The target was a response regulatory domain-containing protein.

Target sequence: MPTPRFKLCLLIDDNFIDNFVTRKILETGNFAEKIVVIQSAPEAIAKLQSKEIEPDVIFLDIRMPFMDGFEFLKEFDTLHLDDDKKIRIYMLSSSLDPVDFKLSSENKYITQFVHKPLTHKVLESLSA

Starting minibinder sequence: QEYKLSKKQLKILKKIIIYFLKIVAYYVKGFDPDKEEEFIENIKLMKFFLKKLKKLVKGKKLSKKQQKLIDNLEQFIENYLDPYLEEVEKQ

Every structure and outcome here came from computational prediction, with nothing measured in a lab.

## Candidate 1: position 27

Changing Y to L at position 27, in the binder's first helix, was predicted to impair binding. The tyrosine had rested against target V21, I25 and P117 and hydrogen bonded to the backbone of target L118. Leucine, shorter and without a hydroxyl, kept no stable contact, and that uncompensated loss probably explained the drop. The starting design remained the running best.

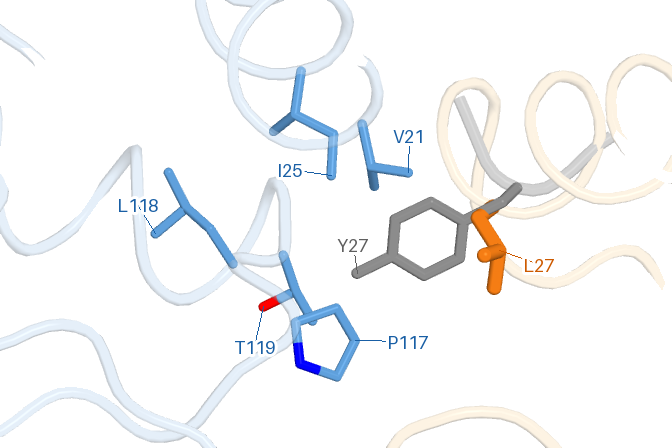
Y to L at position 27 near target V21, I25, P117 and L118, with the old side chain gray, the new one orange and target residues blue. Throughout, dashed lines are the polar contacts of just the one model drawn; a bond that most other predictions lack is treated as absent in the text.

## Candidate 2: positions 27, 76, 79 and 80

This candidate combined Y to N at position 27, F to P at 76, N to L at 79 and Y to H at 80, and ranked far lower. It could not be placed reliably on the target. In the third helix, binder F76 had covered target I17 and V21, N79 had met target S94, and Y80 had reached target D18, K116 and P117. Proline tends to break helices, but no single substitution could be blamed.

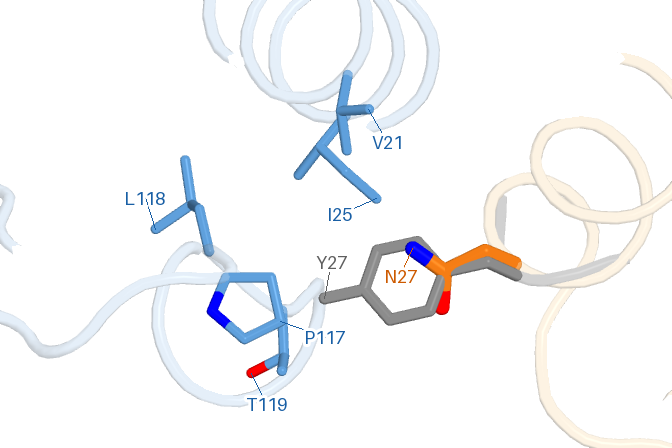
Y to N at position 27, overlaid on the earlier pose near target V21, I25 and P117.

## Candidate 3: positions 28, 37 and 41

With V to I at position 28, E to D at 37 and E to I at 41, predicted affinity was lower. Like valine, binder I28 lay against target K24, I25 and T28 and hydrogen bonded through its backbone to target H120. Nearby in the first helix, however, V24 lost target F20 and Y27 lost target V21. The extra bulk may have nudged that helix, although the substitutions at 37 and 41, off the interface in the second helix, could also have contributed.

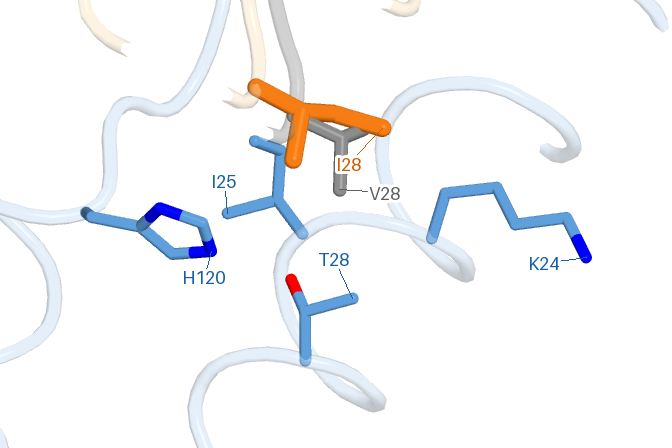
V to I at position 28, with target K24, I25, T28 and H120.

## Candidate 4: positions 24, 28 and 76

Substituting V to L at position 24, V to I at 28 and F to Y at 76 gave a candidate that ranked worse. Binder L24 reached beyond target F20 to V21 and K24, and Y76 kept the phenylalanine's contacts. But I28 only grazed its partners, Y27 lost target V21, and Y80 exchanged target D18, hydrogen bond included, for S94. Enlarging these side chains together may have spoiled a close fit.

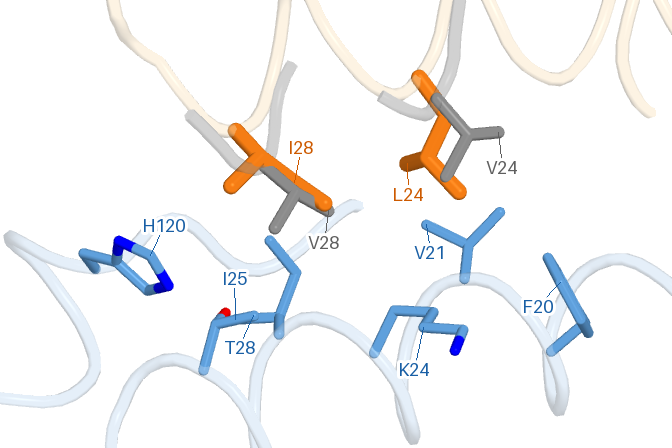
V to I at position 28 and V to L at 24, with target F20, V21, K24, I25, T28 and H120.

## Candidate 5: positions 21, 27, 79 and 80

Together, L to Y at position 21, Y to L at 27, N to V at 79 and Y to L at 80 were predicted to impair binding severely. No dependable complex emerged. Binder L21 had leaned on target F20, and both original tyrosines had supplied packing and hydrogen bonds. Disturbing both contacting helices at once may have been too much.

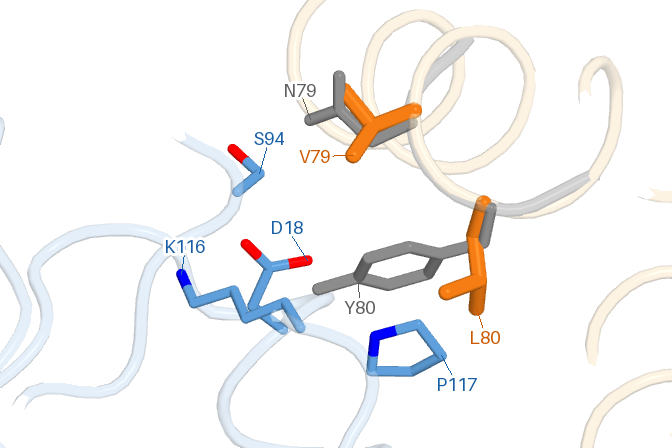
Y to L at position 80 and N to V at 79, overlaid on the earlier pose near target D18, S94, K116 and P117.

## Candidate 6: position 21

The single substitution L to P at position 21 ranked far worse. The binder's placement became uncertain. Beyond removing the leucine that touched target F20, proline probably distorted the first helix, because it lacks the amide hydrogen needed for helical hydrogen bonding.

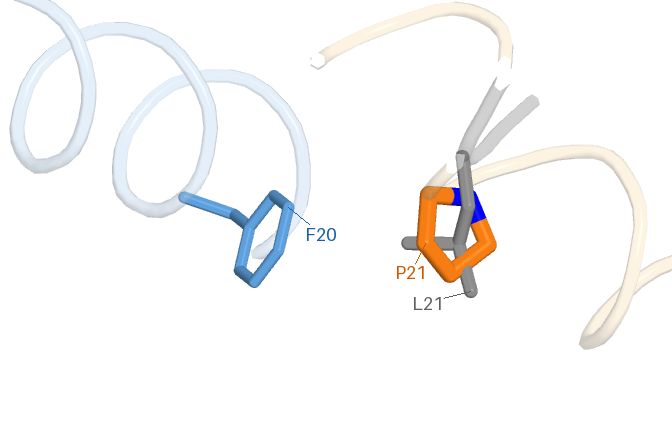
L to P at position 21, beside target F20.

## Candidate 7: positions 20, 27 and 72

After F to L at position 20, Y to L at 27 and N to F at 72, predicted affinity was far lower. Binder F20 had sat on a hydrophobic patch formed by target I17, F20 and V21, while binder N72 had fitted against target N15 and I17. Lost aromatic surface and crowding at 72 were both plausible causes, but there was no trustworthy bound structure to inspect.

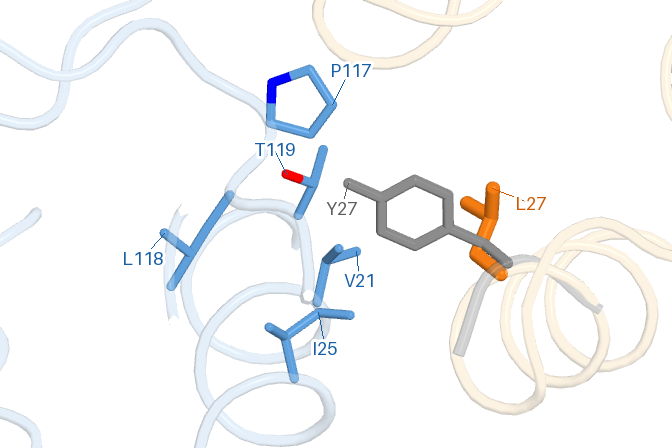
Y to L at position 27, overlaid on the earlier pose near target V21, I25 and P117.

## Candidate 8: position 90

Changing K to N at position 90 left predicted affinity about the same. Neither residue engaged the target from this end of the third helix, so the charge seemed to matter little. The substitution was not kept.

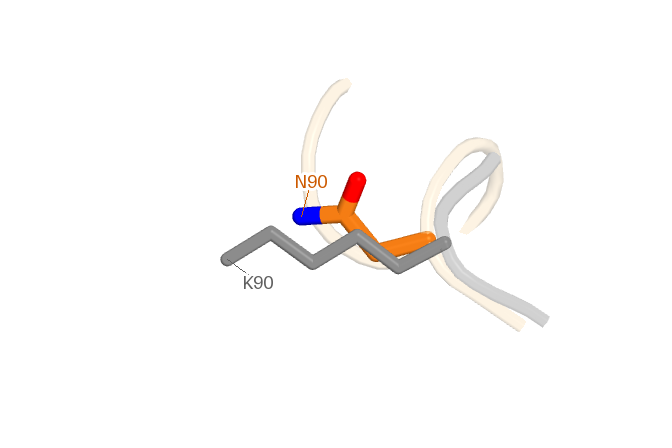
K to N at position 90, with no target residue close enough to draw.

## Candidate 9: positions 21, 69 and 73

A candidate carrying L to N at position 21, L to R at 69 and L to I at 73 ranked far lower. It had no convincing binding arrangement. Binder L21 had touched target F20, while in the third helix L73 had pressed on target I17 and L69 had brushed it. Polar and charged groups probably suited this greasy surface poorly, though the substitutions were not separated.

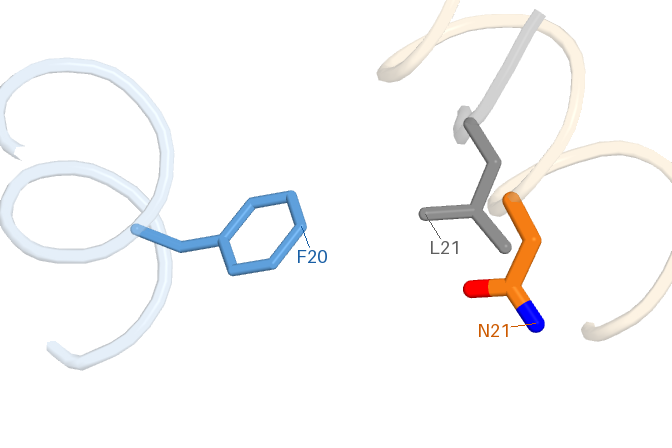
L to N at position 21, beside target F20.

## Candidate 10: position 80

On its own, Y to D at position 80 was predicted to impair binding greatly. The tyrosine had hydrogen bonded to target D18 and lain against D18, K116 and P117; with aspartate, the complex was no longer well defined. The short acid probably lost the ring's packing and may also have repelled target D18.

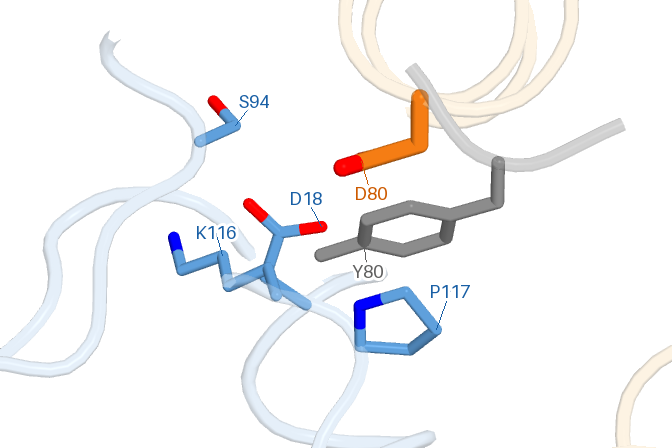
Y to D at position 80, with target D18, S94, K116 and P117.

## Candidate 11: position 9

With Q to E at position 9, the candidate ranked about level with the running best and was set aside. This site, early in the first helix, made no lasting target contact as either amide or acid.

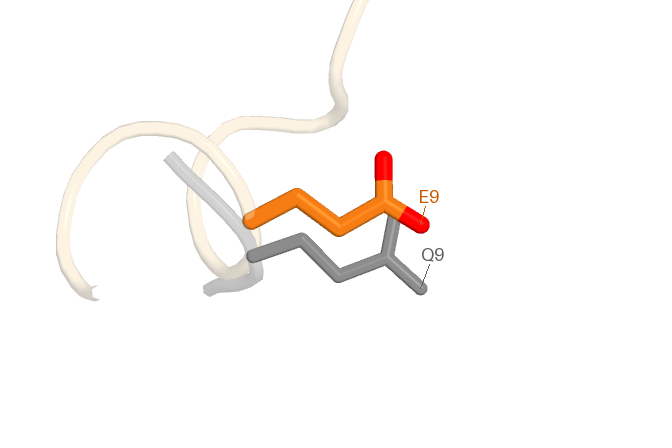
Q to E at position 9, with no target residue within drawing range.

## Candidate 12: positions 21, 28 and 76

Combining L to Y at position 21, V to R at 28 and F to I at 76 made predicted affinity much lower. The new contacts could not be modelled reliably. A long, charged arginine replaced the compact valine beside target K24, inviting repulsion, while the ring over target I17 and V21 disappeared and the residue facing target F20 grew. Any of these could have contributed.

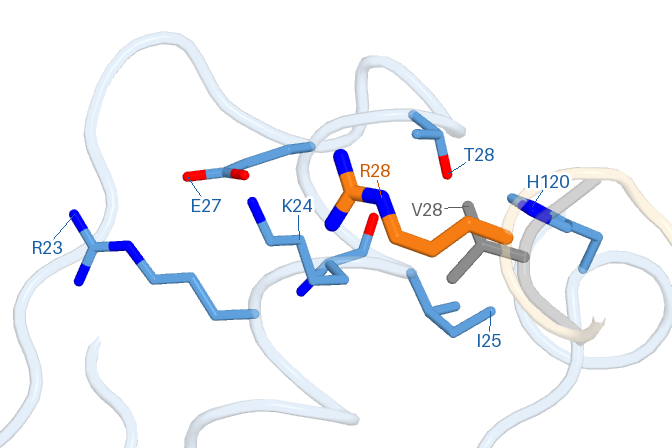
V to R at position 28, overlaid on the earlier pose near target K24, I25, T28 and H120.

## Candidate 13: positions 20, 27 and 68

The set F to L at position 20, Y to F at 27 and K to D at 68 ranked far worse. No clear binding mode remained. Binder F27 lacked the hydroxyl for bonding to target L118, and L20 offered less hydrophobic surface. Binder K68 had hydrogen bonded to the backbone of target D14, so aspartate there may have brought like charges together.

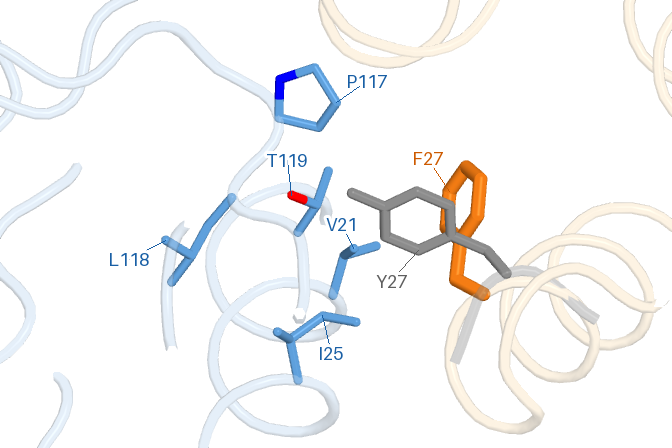
Y to F at position 27, with target V21, I25, P117 and L118.

## Candidate 14: positions 27, 39 and 40

Together, Y to L at position 27, F to E at 39 and I to V at 40 were predicted to improve binding, and all three entered the running best. Binder L27 only skimmed target V21, and the second-helix positions 39 and 40 held no steady contact before or after. Elsewhere, binder N79 gained a hydrogen bond to target S94.

Since L27 alone had ranked lower, one or both of its companions presumably made the difference, perhaps by changing how the helices settled together. A substitution's effect could thus depend on its background.

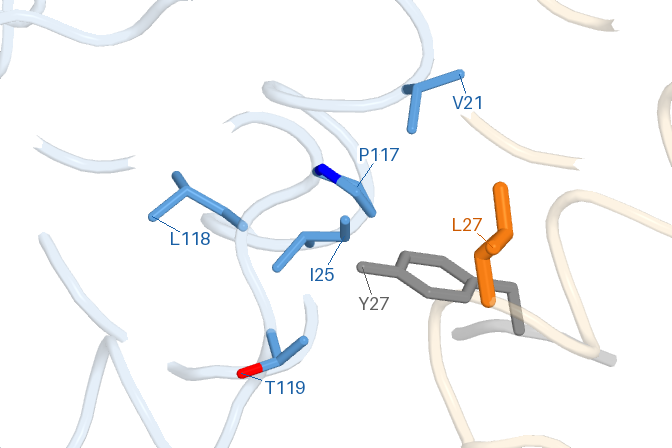
Y to L at position 27, with target V21, I25, P117 and L118.

## Candidate 15: positions 17, 66 and 81

Adding I to L at position 17, Q to R at 66 and L to G at 81 gave a candidate that ranked higher and became the running best. None of these sites, in the first and third helices, held a target contact with either residue. Binder L69 now settled against target I17, while Y80 lost its packing and hydrogen bond with target D18. These contacts did not clearly explain the gain, but suggested that this bond was dispensable.

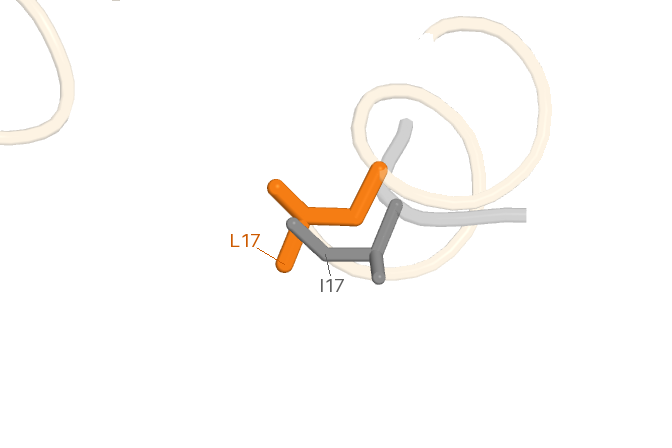
I to L at binder position 17, with no target residue near enough to show.

## Candidate 16: position 72

With N to Q at position 72, predicted affinity was higher, and the substitution was carried forward. In the running best, the asparagine had touched target N15 and I17 and hydrogen bonded to the backbone of target F16. Glutamine kept those contacts and also bonded to the backbone of target I17. Its longer reach apparently outweighed the loss of binder K68's hydrogen bond to target D14.

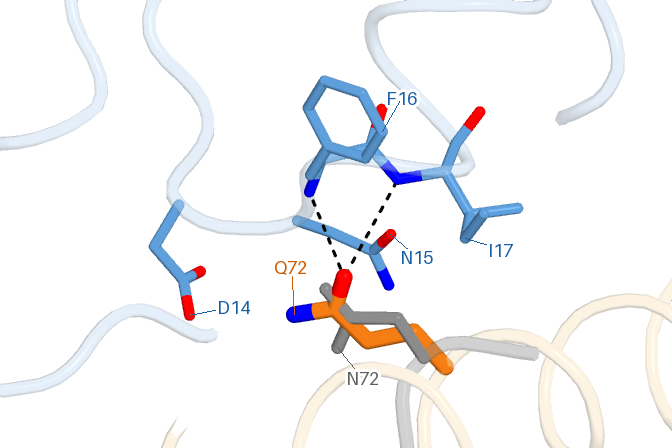
N to Q at position 72, with target D14, N15, F16 and I17.

## Candidate 17: positions 29, 54, 69 and 72

This candidate introduced K to G at position 29, K to R at 54, L to F at 69 and Q to N at 72. It ranked better and became the running best. Where leucine had met only target I17, binder F69 covered target F16 as well. Binder N72 gave up the bond to the target I17 backbone, K68 formed a salt bridge with target D14, and V28 lost target K24. Positions 29 and 54 stayed out of steady contact. The broader ring and the charge pair were plausible contributors, but neither was tested alone.

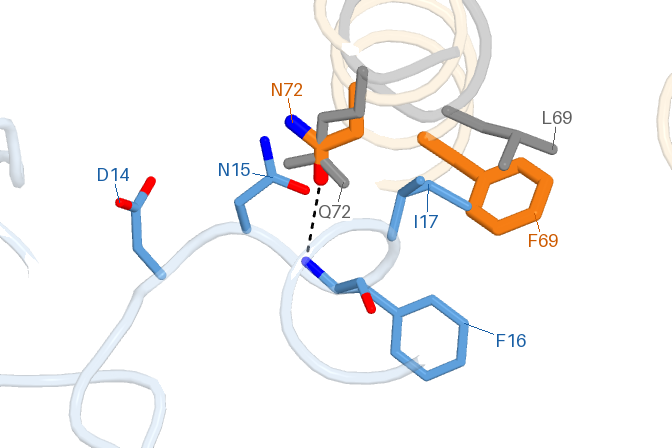
Q to N at position 72 and L to F at 69, with target D14, N15, F16 and I17.

## Candidate 18: positions 20, 21 and 28

Changing F to E at position 20, L to F at 21 and V to S at 28 was predicted to impair binding sharply. The binder no longer had a credible placement. Glutamate put a charge where a ring had covered target I17, F20 and V21, probably a costly place to bury one. The larger residue beside target F20 and the serine near target T28 may have added to the damage.

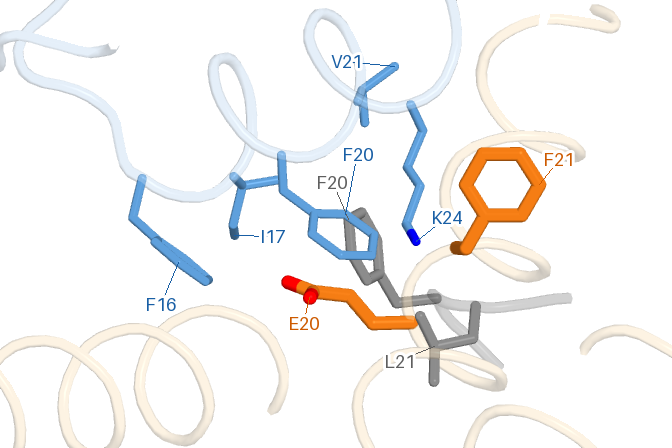
F to E at position 20 and L to F at 21, with target F16, I17, F20, V21 and K24.

## Candidate 19: position 37

The substitution E to D at position 37 left the ranking essentially unchanged and was not adopted. Both acids carried the same charge, and neither engaged the target from the second helix.

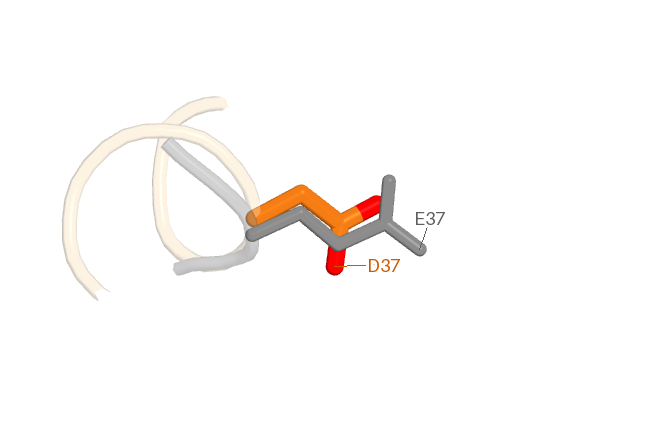
E to D at position 37, with no target residue close enough to draw.

## The resulting design

Candidate 17 was the overall best, with a confidently modelled interface and far higher predicted affinity than the start. It differed from the start by carrying L17, L27, G29, E39, V40, R54, R66, F69 and G81.

Final sequence: QEYKLSKKQLKILKKILIYFLKIVAYLVGGFDPDKEEEEVENIKLMKFFLKKLRKLVKGKKLSKKRQKFIDNLEQFIENYGDPYLEEVEKQ

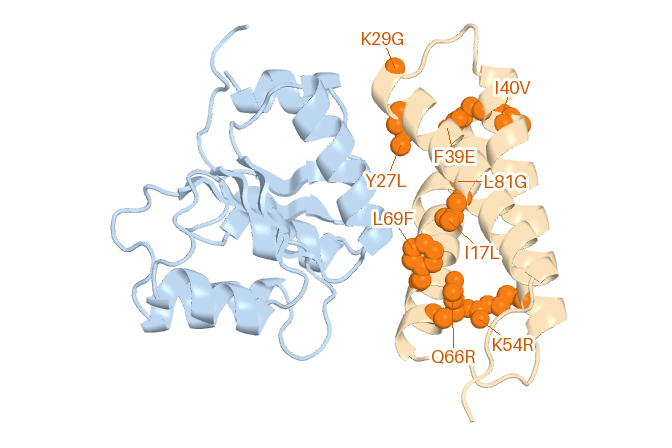
The whole final complex, with the target pale blue, the binder pale orange and side chains that differ from the start as orange spheres.

The predictions favored a hydrophobic face over target F16, I17, F20 and V21, built from aromatic binder residues F20, F69 and F76 and aliphatic L21, V24 and L73. At one edge, compact binder V28 met target T28 and H120, F31 touched target T119, and L27 and Y80 lay against target P117. Tyrosine at 27 ranked above leucine in the starting background, but became replaceable alongside the substitutions at 39 and 40.

Around that face, the favored design placed matching polar groups: positive binder K68 by target D14, an amide at 72 by the target F16 backbone, Q75 by target N15 and N79 by target S94. Some sets of substitutions outside the interface also raised predicted affinity, probably by adjusting how this face was presented.

The predictions most directly disfavored proline at binder position 21 and aspartate at 80. With less certainty, because the substitutions came in groups, they also argued against polar or charged residues facing the hydrophobic patch, removing the rings at binder positions 20 and 76, and adding bulk at 28.